# Side-chain chemistry of a minibinder against a PD-(D/E)XK nuclease domain

The site studied here, on a PD-(D/E)XK nuclease domain-containing protein from Coprobacillaceae, posed a problem of mixed chemistry. Aromatic and aliphatic side chains from helix and strand lay beside charged loops, so a binder had to cover a nonpolar surface while accommodating the polar groups around it. Every structure and effect reported here was computed rather than measured.

Target sequence: GNVINAIDYLSDVLENSISYYDNYESFYHGFMIGFLKADGYEVKSNRESGKGRFDIALIPARKTKTCIVIECKHSFHEDDLIEDSQKAAKQIERNDYLKSFESKGYRQVLGYGISFYKKQCYVTKV

Starting 84-residue binder: EEEEEIEKLEKEFGIDESEDVAALVINYKLYGMQYIGTKNKKLKKAVKKLAKKLLKILEKREKENGENSEPYAKALRKFLKLFD

A model of the two together, with the target as the first chain:
């Protein structure tokens, strides 16, 4: 159960299913939740069906620990990965997600914009 | 070029020994996922170097907090073999 095996499985399934665009979004969402699971963190997520994006918050039980916010986008082309990750990161800033958690008393809040295309992804840190 | 991308990667990995373990591991998981399939050998070496640095931090915390207190160290050792 490592990162390579999970990504390869996802890509193989999606490549063998021509009409699964909506399933790409759903699979990346479920994959990311399981991939990011960590002891002592509550996982909250929102997905806008058909929009090709979702967000995930990893919320620690203690506010002295780091809160993590992730915005994810599905890219339509490999060449869009960097731009889409940057758009996702800017969306975290635009929605004030980091400030929202900081105002609730979390010591540190980290933000990441992530884009996916087949077996590839790109990460932009807020 | 490659050196600039490596410097950017090292900055973005942002390993800070004052951060909690979960934050360090999640940061590593995200950037590791981005580079695990890369064909660029220098970038692979850079990711491996950063993973080794993280492993040292986790092992140090295991010594301070007791054996098996950092289960991510075991997972990271296994992950590092994928870059060989």
């Amino acid at each position: 159960g490592n990162v390579i095996n999970a990504i390869d499985y996802l890509s193989d399934v999606l490549e063998n299913s021509i009409s699964y665009y909506d399933n790409y979004e759903s699979f990346y969402h479920g994959f990311m939740i399981g991939f990011l699971k960590a002891d002592g963190y509550e996982v909250k997520s929102n997905r806008e069906s058909g929009k090709g994006r979702f967000d995930i918050a990893l919320i620690p039980a203690r506010k002295t620990k780091t809160c993590i916010v992730i915005e994810c986008k599905h890219s339509f082309h490999e060449d869009d990965l960097i731009e889409d990750s940057q758009k996702a990161a800017k969306q975290i800033e635009r929605n004030d997600y980091l400030k929202s958690f900081e105002s609730k008393g979390y010591r540190q809040v980290l933000g990441y914009g992530i884009s996916f295309y087949k077996k590839q992804c790109y990460v932009t840190k807020v | 070029e490659e050196e600039e991308e490596i410097e950017k990667l090292e900055k973005e990995f942002g390993i800070d020994e004052s951060e909690d373990v979960a934050a360090l591991v999640i940061n590593y998981k995200l950037y590791g996922m981005q580079y695990i399939g890369t064909k660029n050998k220098k970038l692979k070496k850079a990711v491996k170097k950063l993973a080794k640095k993280l492993l040292k931090i986790l092992e140090k915390r295991e010594k301070e907090n007791g054996e098996n207190s950092e289960p991510y160290a075991k997972a990271l050792r296994k992950f590092l073999k994928l870059f060989d």

The binder presented mainly its second helix to the target. Each variant was built on the best design so far and compared with it, and mutations were carried forward only where stated.

## The second helix and its surroundings

In E5->N/I26->Y/I36->R, two mutations fell on the second helix, where I26 had rested against target L58 and I68, and I36 against target I4. E5, in the first helix, had no lasting contact. The binder bearing them was predicted to underperform the starting design. No reliable pose emerged, so crowding by tyrosine or a charge beside I4 remained only possible explanations.

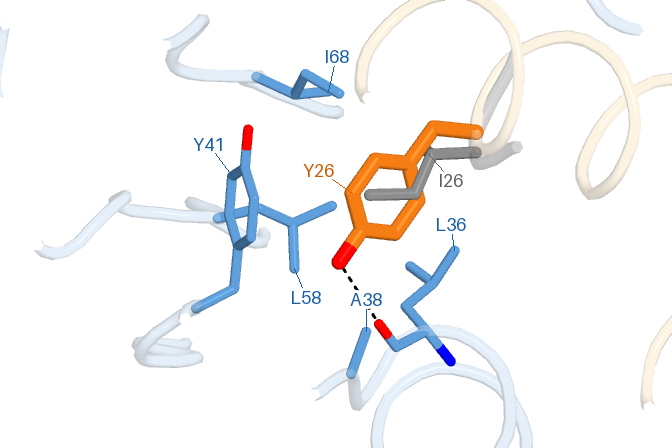
Binder I26->Y near target Y41, L58 and I68, with the old side chain in gray, the new one in orange and target residues in blue. Each close-up shows one of several predicted models, with close polar atoms joined by dashes; some don't hold up in repeat predictions, and the text doesn't count them.

E12->Q/D20->P/M33->S altered one noncontacting residue in the first helix and two at the interface. Loop residue D20 had hydrogen-bonded to target T66, including its backbone, and M33 had nestled among target I7, F31, M32, F35, F116 and C121. The complex was predicted to bind far less tightly, and its geometry was uncertain. Proline cannot reproduce aspartate's hydrogen bonds, and serine is too small to fill methionine's space, so either could have contributed.

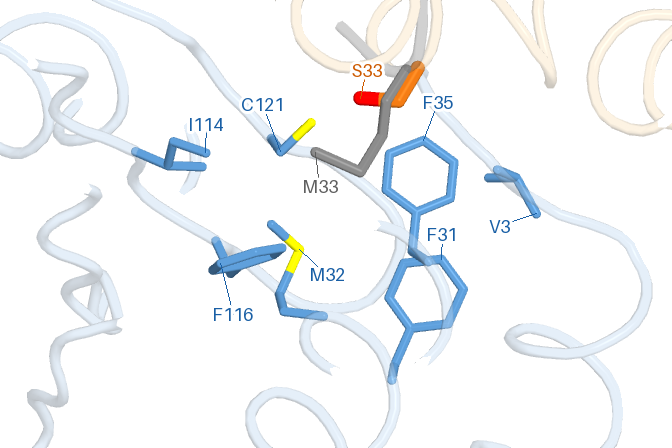
Binder M33->S near target F31, M32, F35, F116 and C121.

The single mutation Q34->Y replaced a second-helix glutamine that lay along target C121, Y122 and V123 and hydrogen-bonded to the V123 backbone. With tyrosine present, the modelled hold loosened. Although the variant could not be placed reliably, the result suggested that this strand favored a flexible amide able to reach its backbone over a bulky ring.

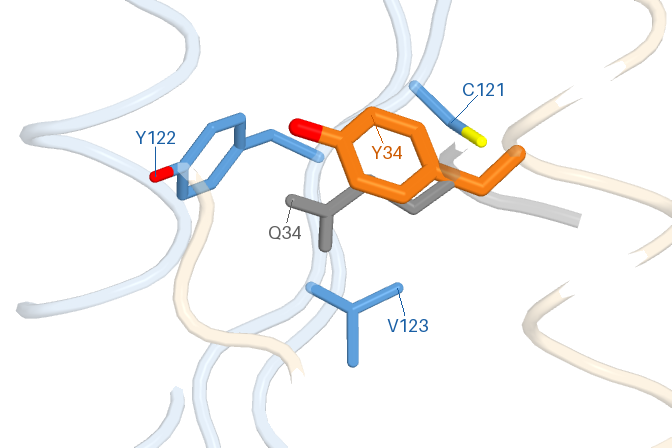
Binder Q34->Y beside target C121, Y122 and V123.

Y72->H/L82->W changed the fourth helix, where Y72 had grazed target K37, A38 and D39, and L82 had met target I4. This binder was predicted to perform like the starting design. H72 made no persistent contact and W82 still met I4, suggesting a tolerant margin of the interface.

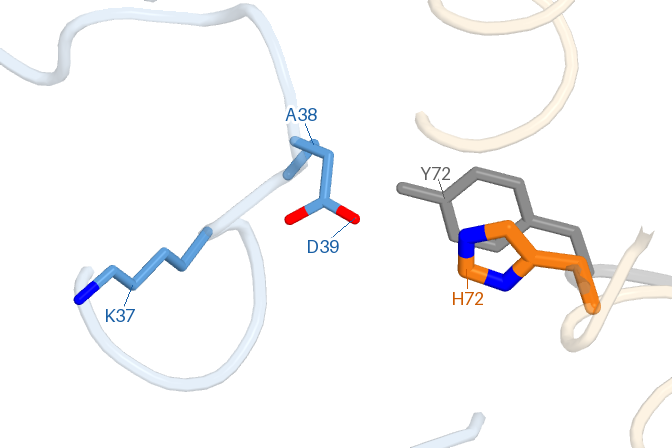
Binder Y72->H near target K37, A38 and D39.

E12->Y/A23->L/I26->S combined a mutation at noncontacting E12 with two in the second helix, where A23 had sat against target T66 and I26 against target L58 and I68. The complex was expected to bind less tightly. No trustworthy arrangement was obtained, but leucine may have crowded T66, or serine may have left the aliphatic pair uncovered.

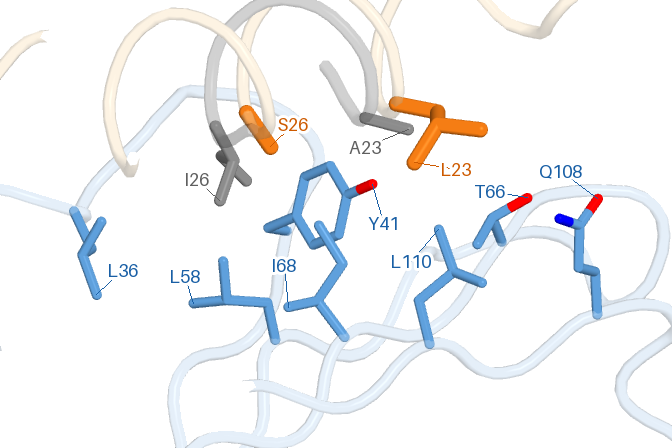
Binder A23->L/I26->S near target L58, T66 and I68.

In S18->E/I26->L/L30->F, loop residue S18 had no regular partner, I26 had covered target L58 and I68, and L30 had covered target Y112, I114 and V123. The predicted hold loosened greatly, and the binder's placement was unresolved. Both helix positions remained hydrophobic, which hinted that shape mattered as well, although the added charge could not be excluded as a cause.

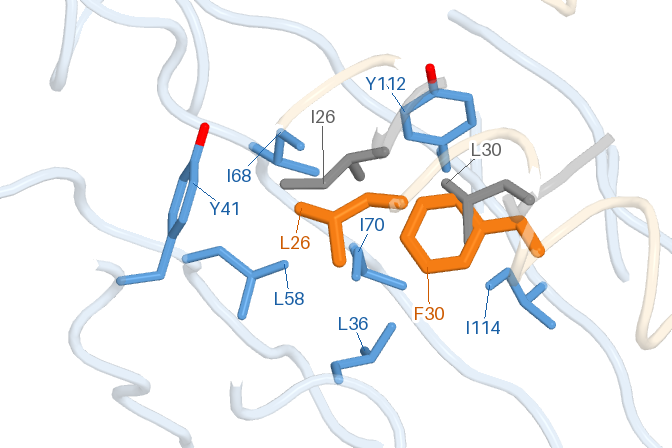
Binder I26->L/L30->F near target L58, I68, Y112 and I114.

## The strand-facing side and the adjoining loop

E12->Q/N27->H/Y31->F again included noncontacting E12. In the second helix, N27 had hydrogen-bonded to target Y112, and Y31 had leaned on target V123. The binder bearing these mutations was predicted to outperform the starting design and became the best design so far. In a shifted pose, H27 kept the hydrogen bond and lay against target Y112 and K125, F31 reached target Y112, V123 and K125, and Q12 brushed target Y122. Binder M33 took up the target I114 contact that L30 lost, and binder F79 met target F35. Broader coverage by the two rings was a plausible cause, though no mutation was isolated.

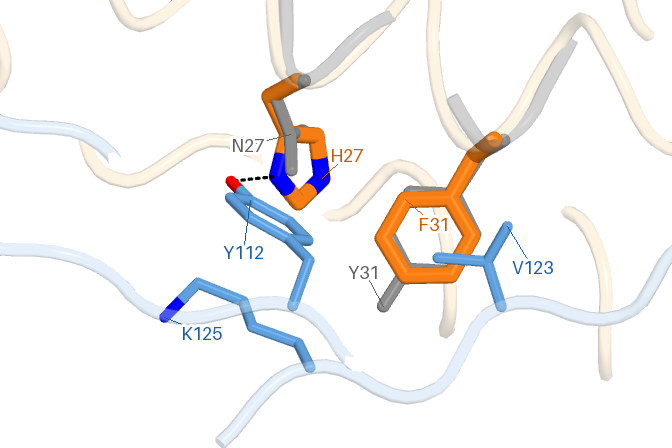
Binder N27->H/Y31->F beside target Y112, V123 and K125.

E19->L replaced a glutamate, in the loop before the second helix, that was hydrogen-bonded to target T66 and Q108. The complex was predicted to bind more tightly, and the mutation was carried forward. L19 settled against target L110, while binder I26 gained contact with target Y41. Leucine's fit against nonpolar surface probably outweighed hydrogen bonds that water could also supply.

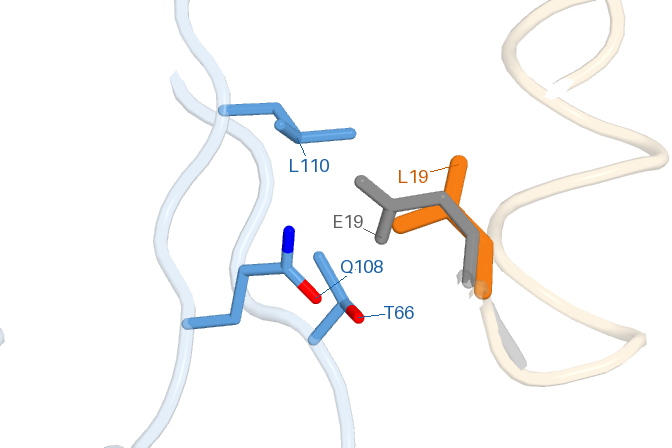
Binder E19->L near target T66, Q108 and L110.

A23->I/K29->R/I36->L lay wholly in the second helix. A23 had touched target T66, and I36 target I4. K29 had lain against target F35, hydrogen-bonded to its backbone and formed a salt bridge with target D39. With these mutations the computed hold loosened sharply. I23 added contact with target I68, R29 kept the F35 interactions but not the salt bridge, and L36 lost its partner. Binder L19 also left target L110, and binder D20 lost target K65 and the T66 backbone. Bulk at position 23 may have displaced that loop, although the lost salt bridge offered another explanation.

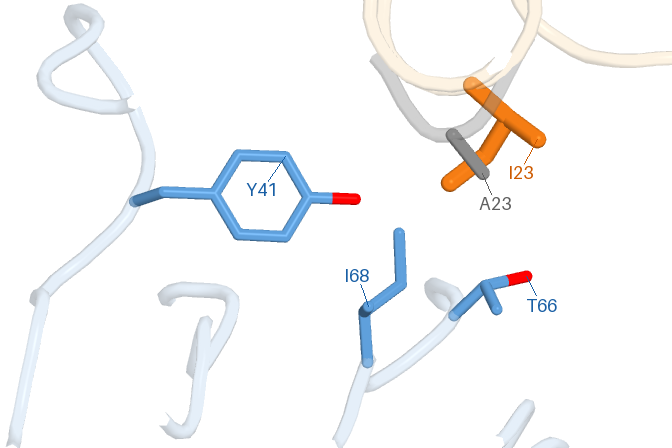
Binder A23->I near target Y41, T66 and I68.

L19->M/F31->D/F79->W replaced three nonpolar contacts: L19 with target L110, F31 with target Y112, V123 and K125, and F79, in the fourth helix, with target F35. This binder was predicted to fall far short of the best design so far. M19 only skimmed the target, and W79 had no stable contact. D31 formed a salt bridge with K125 but abandoned Y112 and V123, and other contacts rearranged. The new ion pair apparently could not repay the combined loss of packing.

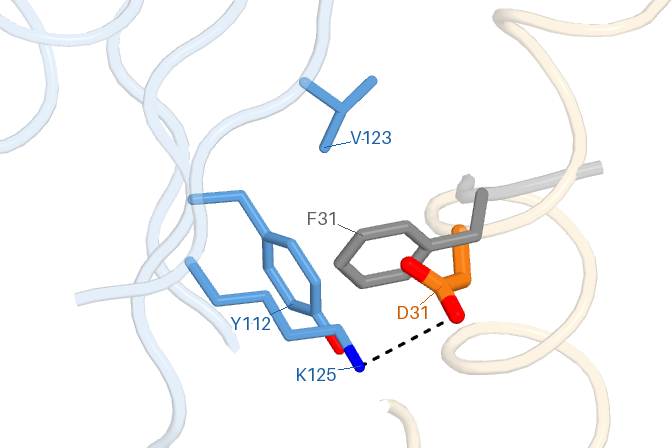
Binder F31->D beside target Y112, V123 and K125.

In D20->H/F31->M/Q34->K, all three original residues were engaged: D20 with target K65 and T66, F31 with target Y112, V123 and K125, and Q34 with target C121 through V123. The complex was expected to bind much less tightly, and no dependable pose was found. Losing the carboxylate, the ring or the amide could each have mattered.

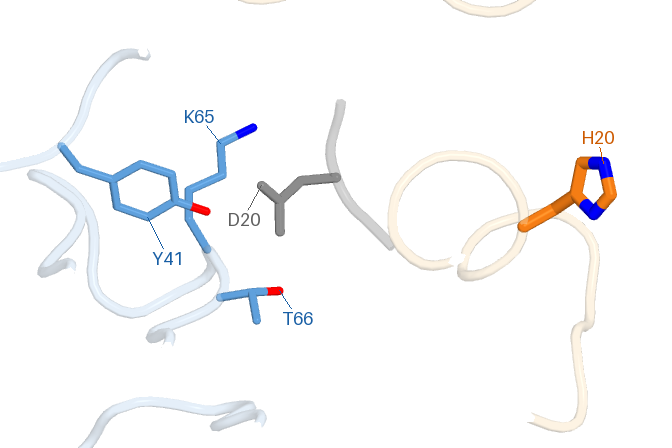
Binder D20->H near target Y41, K65 and T66, with the variant laid onto the earlier design's pose.

## The flanking helices and loops

E67->L/F79->L removed a loop glutamate that formed a salt bridge with target K65 and the fourth-helix ring that met target F35. The predicted hold weakened greatly. L79 still touched F35, but L67 found no partner, and binder H27 and F31 both lost target K125. The missing charge or the smaller side chain may have altered how the whole binder sat.

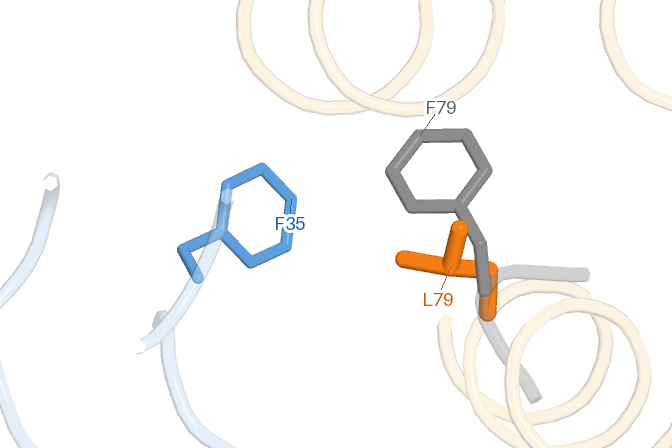
Binder F79->L beside target F35.

G37->N/S69->T changed the loop after the second helix and a position in the fourth helix, neither previously in steady contact. This binder was predicted to outperform the best design so far, and both mutations were kept. N37 hydrogen-bonded to the backbone of target K119, binder L82 gained target F35, and T69 remained unengaged. The added hydrogen bond was the likeliest reason, though an indirect effect of threonine remained possible.

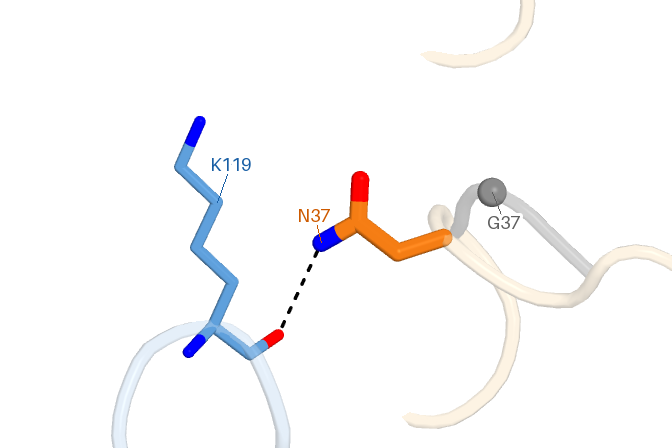
Binder G37->N near target K119.

K45->Q/R77->K involved third- and fourth-helix residues without lasting target contacts. The complex was predicted to bind about as tightly as the best design so far. Neither replacement engaged the target, which probably explained the tolerance. Elsewhere, binder Y72 gained a hydrogen bond to the target D39 backbone and binder I26 lost target Y41.

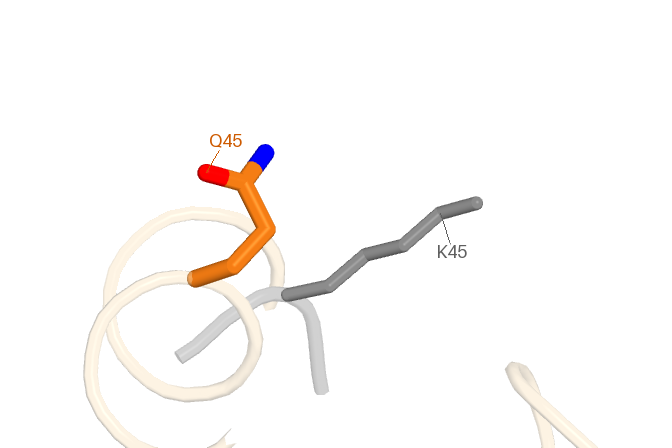
Binder K45->Q, with no target residue close enough to be drawn.

T38->S removed a methyl group from a loop residue with no consistent partner. The modelled hold stayed about the same. S38 was likewise unengaged. Binder L19 moved from target L110 to Q108, and binder I26 and L82 lost target Y41 and F35 respectively, suggesting that these particular contacts were not individually essential.

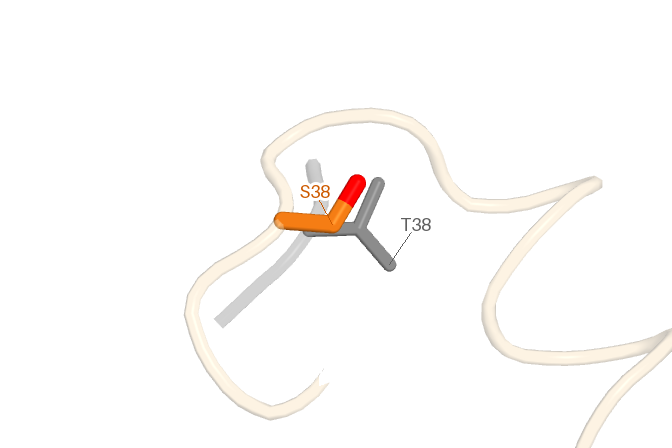
Binder T38->S, with no target residue close enough to be drawn.

E5->I/I36->L/A51->L altered one residue in each of the first three helices, none then in steady contact with the target. The binder was predicted to perform like the best design so far. L36 reached target I4, I5 and L51 stayed unengaged, and binder I26 and L82 again lost target Y41 and F35. These peripheral changes appeared to matter little overall.

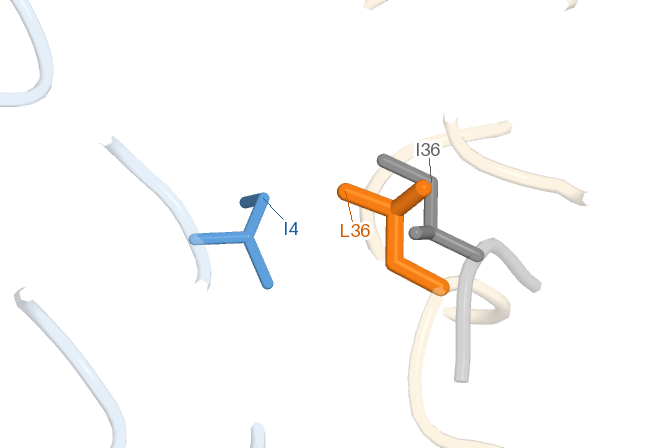
Binder I36->L near target I4.

## Requirements of the site

The best design overall carried E12->Q/E19->L/N27->H/Y31->F/G37->N/S69->T. It was predicted to bind far better than the starting design, with a confidently modelled interface.

Final binder sequence: EEEEEIEKLEKQFGIDESLDVAALVIHYKLFGMQYINTKNKKLKKAVKKLAKKLLKILEKREKENGENTEPYAKALRKFLKLFD

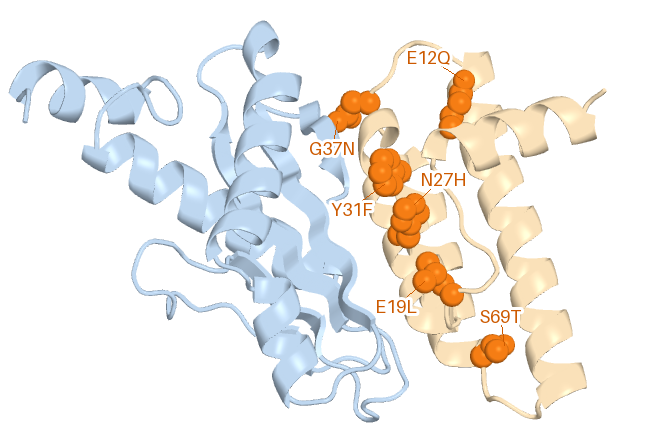
The final complex, with the target in pale blue, the binder in pale orange and side chains that differ from the start as orange spheres.

The predictions favored a closely fitted nonpolar face on the binder's second helix: isoleucine at 26 against target Y41, L58 and I68, leucine at 30 against target I70 and Y112, and methionine at 33 among target F31, M32, F35, I114 and C121. They also favored histidine at 27 and phenylalanine at 31 over target Y112 and K125, a small residue at 23, leucine at 19, and phenylalanine at 79 beside target F35.

Around this face, the favored polar residues reached the target's backbone, with binder D20 bonding to T66, K29 to F35, Q34 to V123 and N37 to K119. The predictions disfavored tyrosine at 34 and, less certainly, bulk at 23, reshaping at 26 or 30, a small polar residue at 33, an acid at 31, and loss of the acids at 20 or 67. Only the preferences at 19 and 34 were established by single mutations, and the rest were inferred from combined changes and modelled contacts.